User: An arginine sits near the start of the target, facing a glutamate on a 93-residue minibinder. The target is the HTH OST-type domain of Tudor domain-containing protein 7 from Xenopus laevis.

Target sequence: MLRAVLQANKNGVPLHKLQAEYKSVTGEPIPFKDMGFPALDAYLKSIPSVVRIEVSRVGEVTCYAVACK

Starting binder: SLFIKRLVKALIKAVKKAYKKAIQKVKKKHPDPGHKKRREAVGFLREGAAAAEKVLRKIAAKGLSDAKALKQIGKLLKVLAKQIKNVLDDAFS

Computed backbone of the complex, before any changes:
Amino acid sequence: MLRAVLQANKNGVPLHKLQAEYKSVTGEPIPFKDMGFPALDAYLKSIPSVVRIEVSRVGEVTCYAVACK
Amino acid sequence: SLFIKRLVKALIKAVKKAYKKAIQKVKKKHPDPGHKKRREAVGFLREGAAAAEKVLRKIAAKGLSDAKALKQIGKLLKVLAKQIKNVLDDAFS
């Protein structure tokens, strides 16, 4: 479901909004603690085949779906 | 409620059909099974269909009010429609 949420949002999802968007769709938060990660950003960095994280010049963090290539 | 459970059963069928139609559109555009954009798009659509069914079954299993269940279903369907559109657009570019 995380890939589907990111693919639905071509312009990316701000990291601070990602859990709310995921939960509104699935009814549950992204389960990063159950996967053994201390924080959401650590979990997302562990799945670079699904999500790409970019930091803007002003420090805003945005998540994108990874295209194959 | 029984209304939500019946609705979910119908939605699972409709969602699977929508993803199947999207997969067929990708296959028509790229008839070669080895084509990279075809393999990627088909894979994403199959994953999306499986994930959507899983969420819908959880909605039916939860004790949500009808209003809360319908709200979540609405948000789910919007995301799935946008995902399908964007996956197809990328495959056809």
């Amino acid at each position: 479901m995380l890939r589907a949420v990111l693919q639905a949002n071509k312009n990316g999802v701000p990291l601070h909004k990602l859990q709310a968007e995921y939960k509104s769709v699935t009814g549950e938060p992204i389960p990063f603690k159950d996967m053994g990660f201390p924080a959401l950003d650590a979990y997302l960095k562990s799945i670079p085949s699904v999500v790409r994280i970019e930091v803007s010049r002003v420090g805003e963090v945005t998540c994108y779906a990874v295209a194959c290539k | 409620s029984l209304f939500i459970k019946r609705l979910v059963k119908a939605l699972i069928k409709a969602v699977k059909k929508a993803y199947k139609k999207a997969i067929q559109k990708v296959k028509k555009k790229h008839p070669d099974p080895g084509h990279k954009k075809r393999r990627e798009a088909v894979g994403f659509l199959r994953e999306g269909a499986a994930a959507a069914e899983k969420v819908l079954r959880k909605i039916a299993a939860k004790g949500l009010s009808d209003a809360k269940a319908l709200k979540q279903i609405g948000k789910l369907l919007k995301v799935l429609a946008k995902q399908i559109k964007n996956v197809l657009d990328d495959a056809f570019s």

How do the two meet?

Advisor: Every structure and every shift in binding here comes from computation, not experiment. Binder helix 2 forms salt bridges from Glu47 to that arginine, target Arg3, and from Lys58 to target Glu28. Binder helix 3 covers target Ala4, Val5, Ala8 and Val25 and hydrogen-bonds to target Gln7. Each mutant is compared with the parent sequence, meaning the best design so far.

User: Describe how the L45R, V79L mutant binds compared with the parent sequence.

Advisor: It is predicted to bind far more weakly, so neither substitution is kept. On helix 3, Val79 touches target Val5 and Val25, and leucine also reaches Ala4 and Ala8. Position 45, on helix 2, has no stable target contact before or after, but neighbouring Phe44 loses target Arg3 and Gln7.

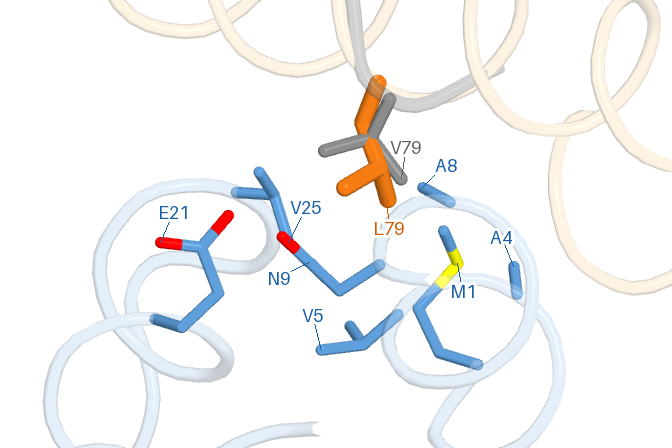
V79L near target Ala4, Val5, Ala8 and Val25, with the old side chain gray, the new one orange and target residues blue. These views use one predicted model apiece and draw its polar contacts as dashes; the text follows the consensus of the predictions, so the two can differ.

User: Would the E40W, K62Q mutant bind better or worse?

Advisor: Slightly worse, by prediction, and the parent sequence stays. On helix 2, tryptophan rests against target Cys68 as glutamate does. Gln62 gives up the lysine's hydrogen bond to the backbone of target Gly27, which may contribute.

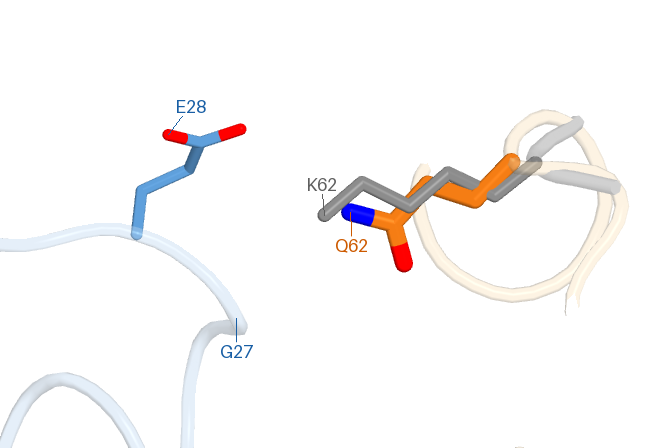
K62Q beside target Gly27 and Glu28.

User: Is A51D likely to gain or lose affinity?

Advisor: Likely neither: predicted affinity holds, and the substitution is not adopted. Ala51 on helix 2 touches target Met1, and aspartate adds a hydrogen bond to that residue's backbone. Lost contacts with target Gln7 and Lys10 may offset it.

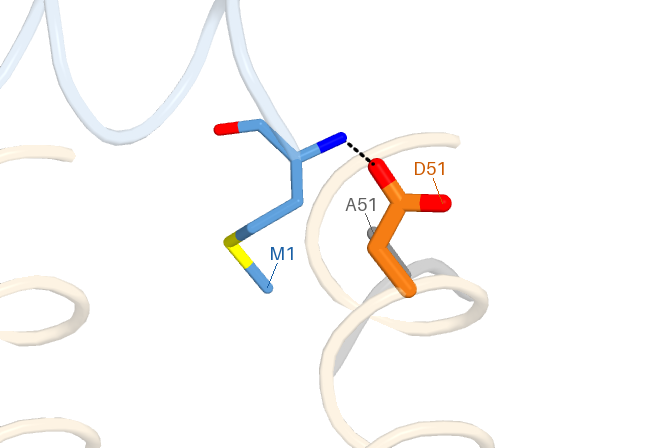
A51D next to target Met1.

User: Does L45R alone make this a better binder?

Advisor: No, it is predicted to be a far worse one and is dropped. Neither side chain holds a target contact, yet binder Phe44 again loses target Arg3 and Gln7. Leu45 may support the binder's own helical packing, where a charge would be disruptive. This substitution could account for the first mutant's loss by itself.

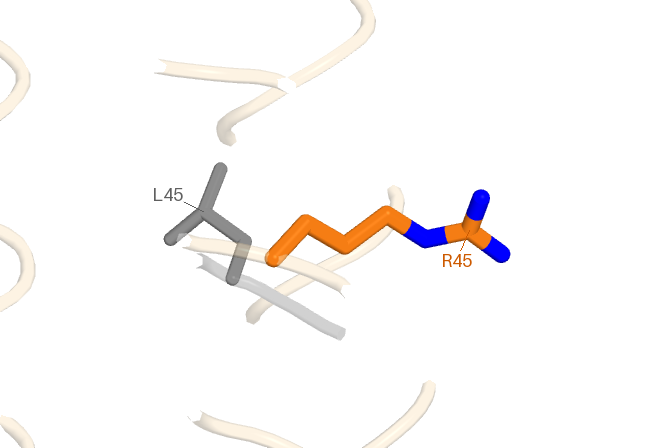
L45R, with no target residue near enough to be drawn.

User: How does the E40Y, E47Q mutant compare?

Advisor: It is expected to bind slightly more weakly and is set aside. Tyr40 keeps the contact with target Cys68, while Gln47 replaces the salt bridge to target Arg3 with a hydrogen bond. Losing the charge pair is a plausible cost, though the tyrosine may share the blame.

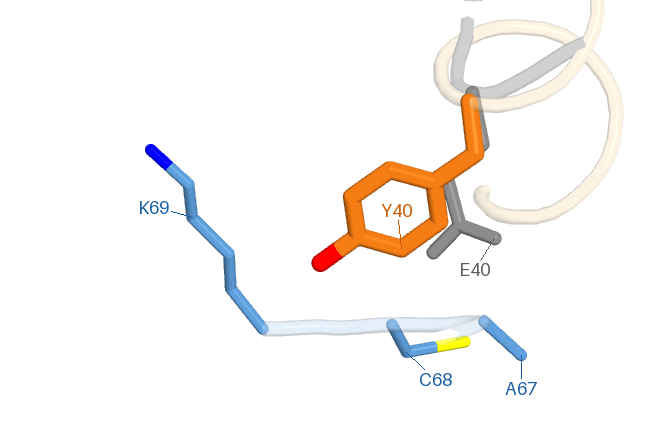
E40Y beside target Ala67, Cys68 and Lys69.

User: Would F44N with V79L bind better or worse?

Advisor: Better, in the prediction, and this becomes the parent sequence. Phe44 lies against target Arg3 and Gln7, whereas asparagine hydrogen-bonds to Gln7 and the backbone of target Cys68. Leu79 again extends valine's reach to target Ala4 and Ala8. A polar group appears to suit the first spot and a larger hydrophobic one the second, but neither can be credited separately.

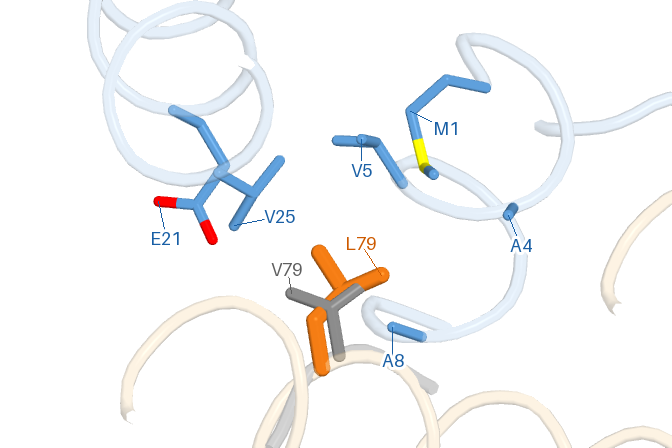
V79L among target Ala4, Val5, Ala8 and Val25.

User: Assess whether K58H is likely to gain or lose affinity.

Advisor: Computed affinity stays about level, so Lys58 remains. Its salt bridge to target Glu28 becomes a hydrogen bond and close contact from histidine, apparently an even trade.

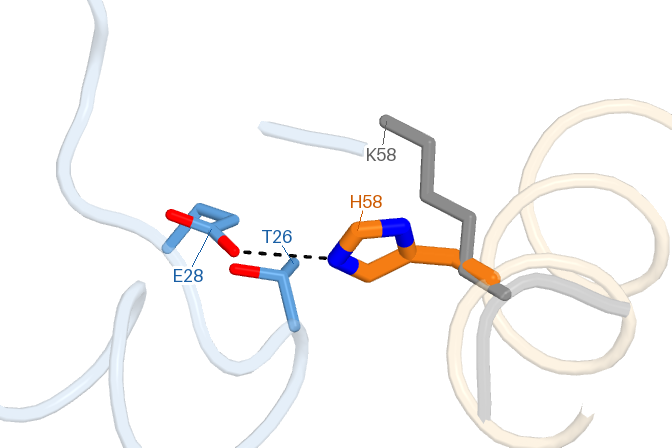
K58H near target Thr26 and Glu28.

User: Do E40N and K75L improve the binder?

Advisor: No, it is predicted to be about the same, and neither is kept. Binder position 40 shifts from target Ala67 to Cys68, and Leu75 on helix 3 meets target Ser24 as lysine does. Binder Asn44 loses its hydrogen bonds, so the contacts do not readily explain the tie.

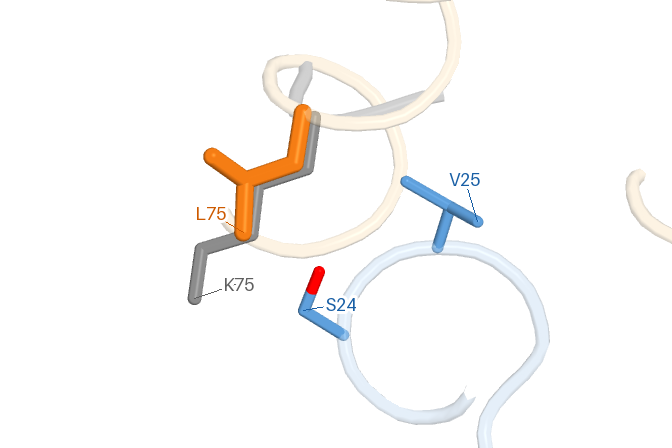
K75L beside target Ser24 and Val25.

User: Describe how the E47D, A52L mutant binds.

Advisor: It is modelled as binding more weakly than the parent sequence, which stands. The shorter Asp47 keeps the salt bridge to target Arg3, and Leu52 presses against target Met1, which alanine only grazes. Further along helix 2, the Lys58 bridge to target Glu28 and the Lys62 bond to target Gly27 disappear, suggesting that the helix sits differently.

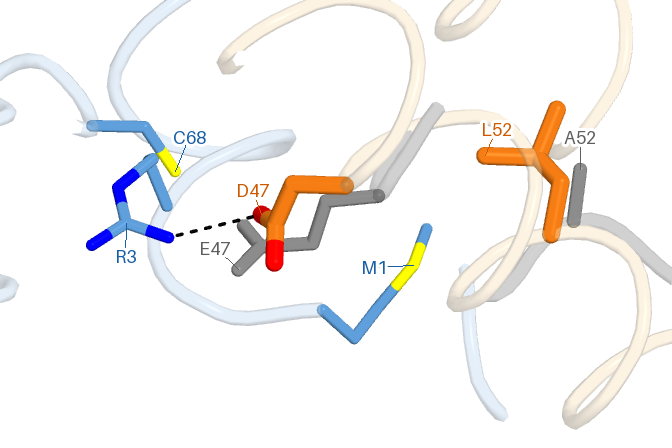
E47D and A52L with target Met1, Arg3 and Cys68.

User: Would A51D bind better or worse on this parent sequence?

Advisor: Slightly better, by prediction, and it is carried forward. Aspartate again keeps alanine's contact with target Met1 and adds a backbone hydrogen bond. This time nothing is lost elsewhere, which may be why a small benefit shows.

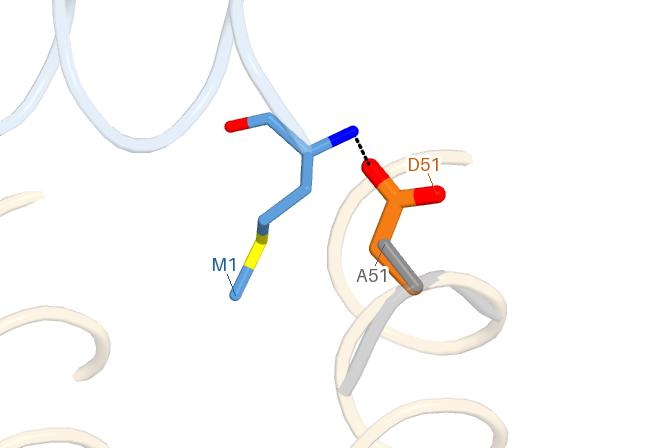
A51D alongside target Met1.

User: Is V87I likely to gain or lose affinity?

Advisor: It is predicted to lose affinity, so Val87 stays. On helix 3, valine only brushes target Gln7, while isoleucine leans on it. Binder Gln83 loses its close fit against target Gln7 and Ala8, so the extra methyl group may crowd a useful neighbour.

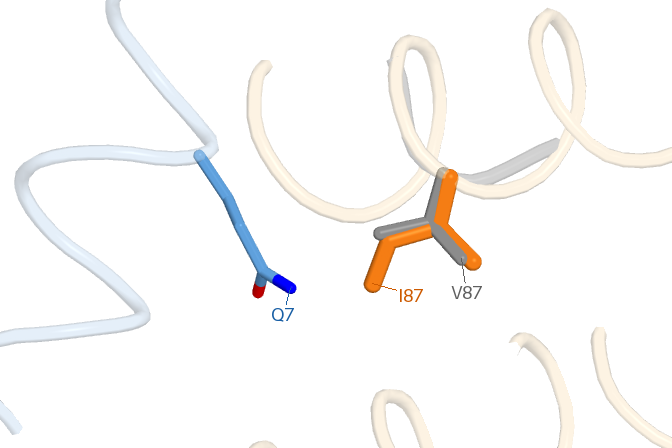
V87I next to target Gln7.

User: Does L45R make the current parent sequence a better binder?

Advisor: No, its computed binding is far worse, and it is rejected. Unlike leucine, the arginine just reaches target Gln7, but binder Asn44 loses its hold on that residue. An indirect disturbance again seems likely.

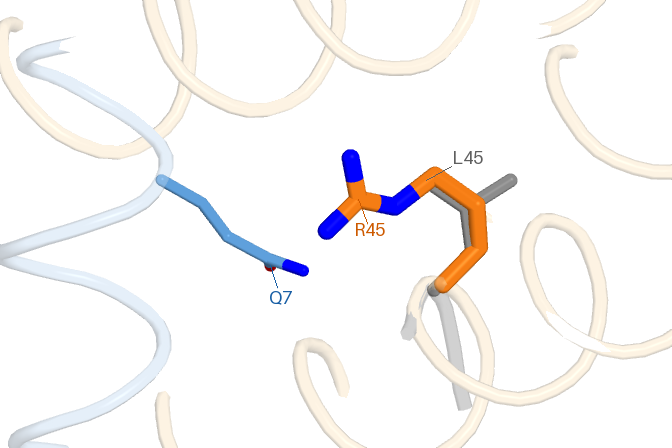
L45R near target Gln7.

User: How does the L79V, Q83H mutant compare?

Advisor: It is expected to bind more weakly and is not kept. Of the target residues under Leu79, valine retains only Val25. His83 preserves glutamine's hydrogen bond to target Gln7 but loses Ala8. Thinner coverage of this hydrophobic patch is a likely cause, though the two effects cannot be separated.

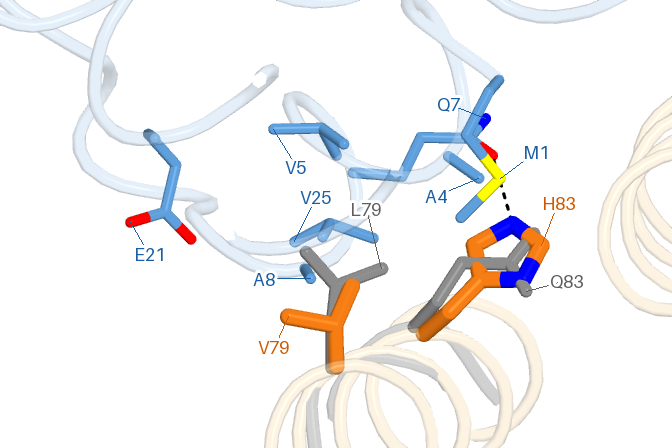
L79V and Q83H with target Ala4, Val5, Gln7, Ala8 and Val25.

User: Would V87I with F92L bind better or worse?

Advisor: Worse, in the prediction, leaving the parent sequence unchanged. Position 92, at the end of helix 3, makes no lasting target contact with either side chain. Ile87 again moves onto target Gln7 as binder Gln83 loses contacts, much as with V87I alone.

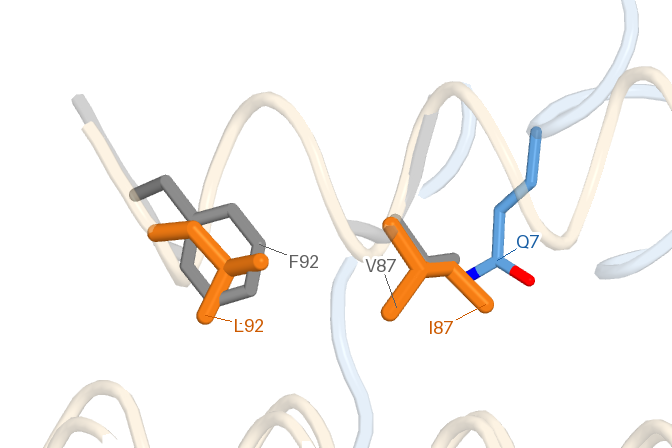
V87I and F92L, with target Gln7.

User: Assess whether the L45R, V87I mutant gains or loses affinity.

Advisor: A large loss is predicted, and both are discarded. Neither new side chain settles against the target, so even valine's light touch on target Gln7 is gone. Binder Asn44 loses its hydrogen bonds to target Gln7 and Cys68. Each mutant with Arg45 disturbs position 44, consistent with a structural role for the leucine.

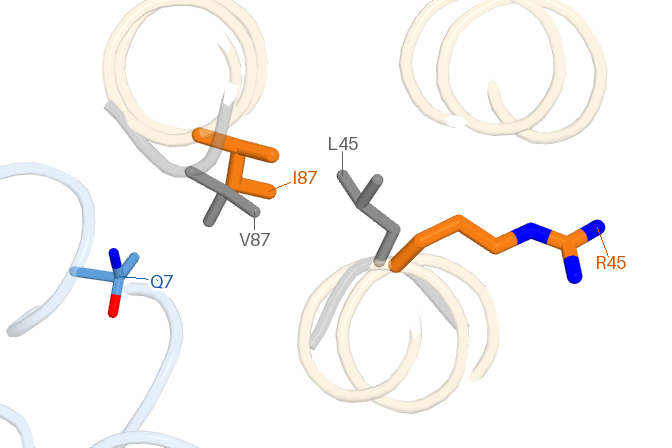
V87I and L45R, with target Gln7.

User: Do N44D and D51A make a better binder?

Advisor: Yes, slightly, by prediction, and this becomes the parent sequence. Asp44 keeps asparagine's hydrogen bonds to target Gln7 and Cys68, adding a salt bridge to target Arg3 and contact with Ala67. Ala51 gives up the bond to target Met1's backbone. The new charge pair is a plausible source of the gain, but N44D is not assessed alone.

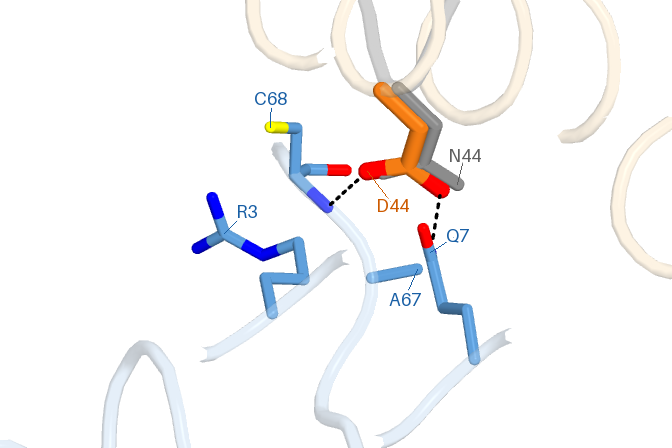
N44D among target Arg3, Gln7, Ala67 and Cys68.

User: Describe how E40W binds compared with that parent sequence.

Advisor: It is predicted to bind far more weakly, so Glu40 stays. Glutamate touches target Ala67, while tryptophan spreads from target Val66 to Lys69. Binder Asp44 gains a salt bridge to target Lys69 but loses Ala67 and Cys68, including the backbone bond. The ring may displace Asp44. That would fit the milder losses of the earlier tryptophan and tyrosine mutants, whose Phe44 has no such bond to lose.

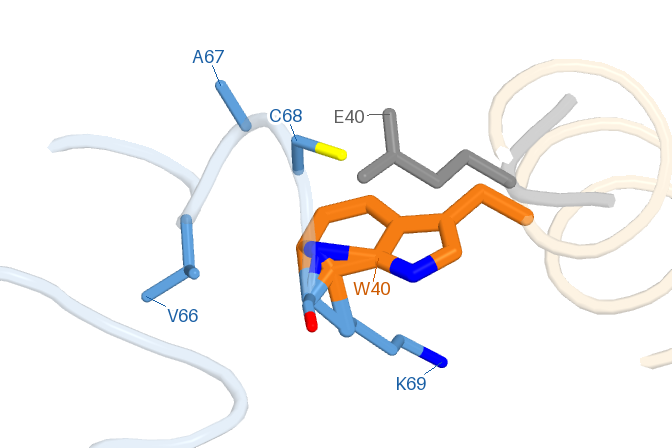
E40W beside target Val66, Ala67, Cys68 and Lys69.

User: Would K75S with K82V bind better or worse?

Advisor: Neither: modelled binding is about the same, and the parent sequence stands. On helix 3, serine only skims target Ser24, where lysine makes firmer contact, and Val82 touches target Ala8 as Lys82 does. Neither charge seems essential.

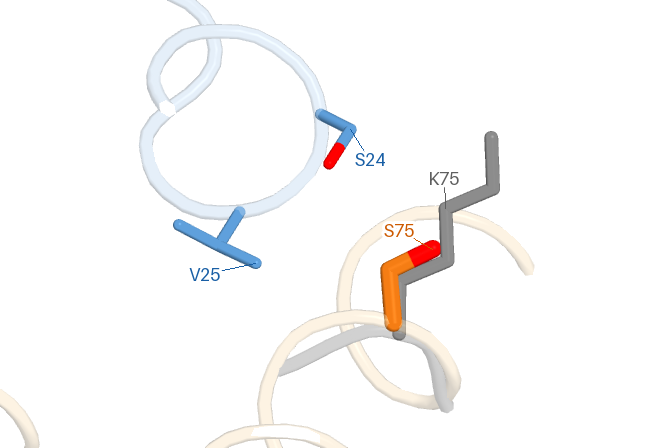
K75S near target Ser24 and Val25.

User: Which design is best overall?

Advisor: The one produced by N44D and D51A: SLFIKRLVKALIKAVKKAYKKAIQKVKKKHPDPGHKKRREAVGDLREGAAAAEKVLRKIAAKGLSDAKALKQIGKLLKLLAKQIKNVLDDAFS

It differs from the start only by F44D and V79L. It is predicted to bind far better than the starting binder, and its interface is modelled with confidence.

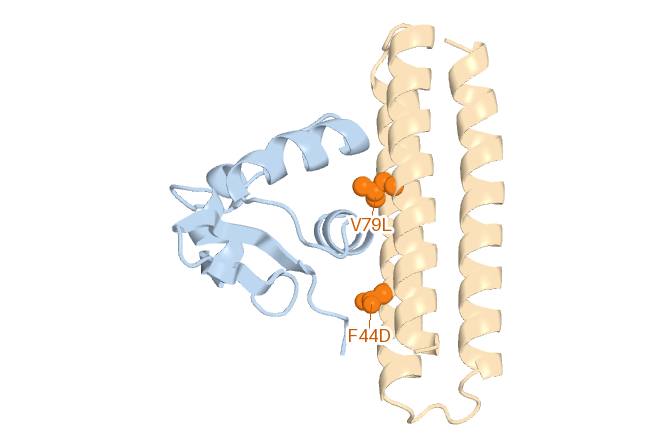
The final complex, with the target pale blue, the binder pale orange and the side chains changed by F44D and V79L as orange spheres.

User: What does this target want from a binder?

Advisor: The predictions favor hydrophobic coverage beside a polar network. On binder helix 3, that means leucine at 79 across target Ala4, Val5, Ala8 and Val25, with Gln83 bonding to target Gln7, and Gln72 and Asn86 bonding to the target backbone.

On helix 2, they favor a small polar side chain at 44, with aspartate linking target Arg3, Gln7 and the Cys68 backbone. Complementary charges accompany it: binder Glu47 faces target Arg3, and binder Lys58 and Lys62 face target Glu28. Binder positions 51, 58, 75 and 82 tolerate the alternatives tried.

They disfavor arginine in place of binder Leu45, isoleucine at 87, and tryptophan at 40 alongside Asp44. The last two can touch more of the target while their neighbours lose contacts, so added bulk is best avoided where it would crowd the interactions around target Gln7 and Cys68.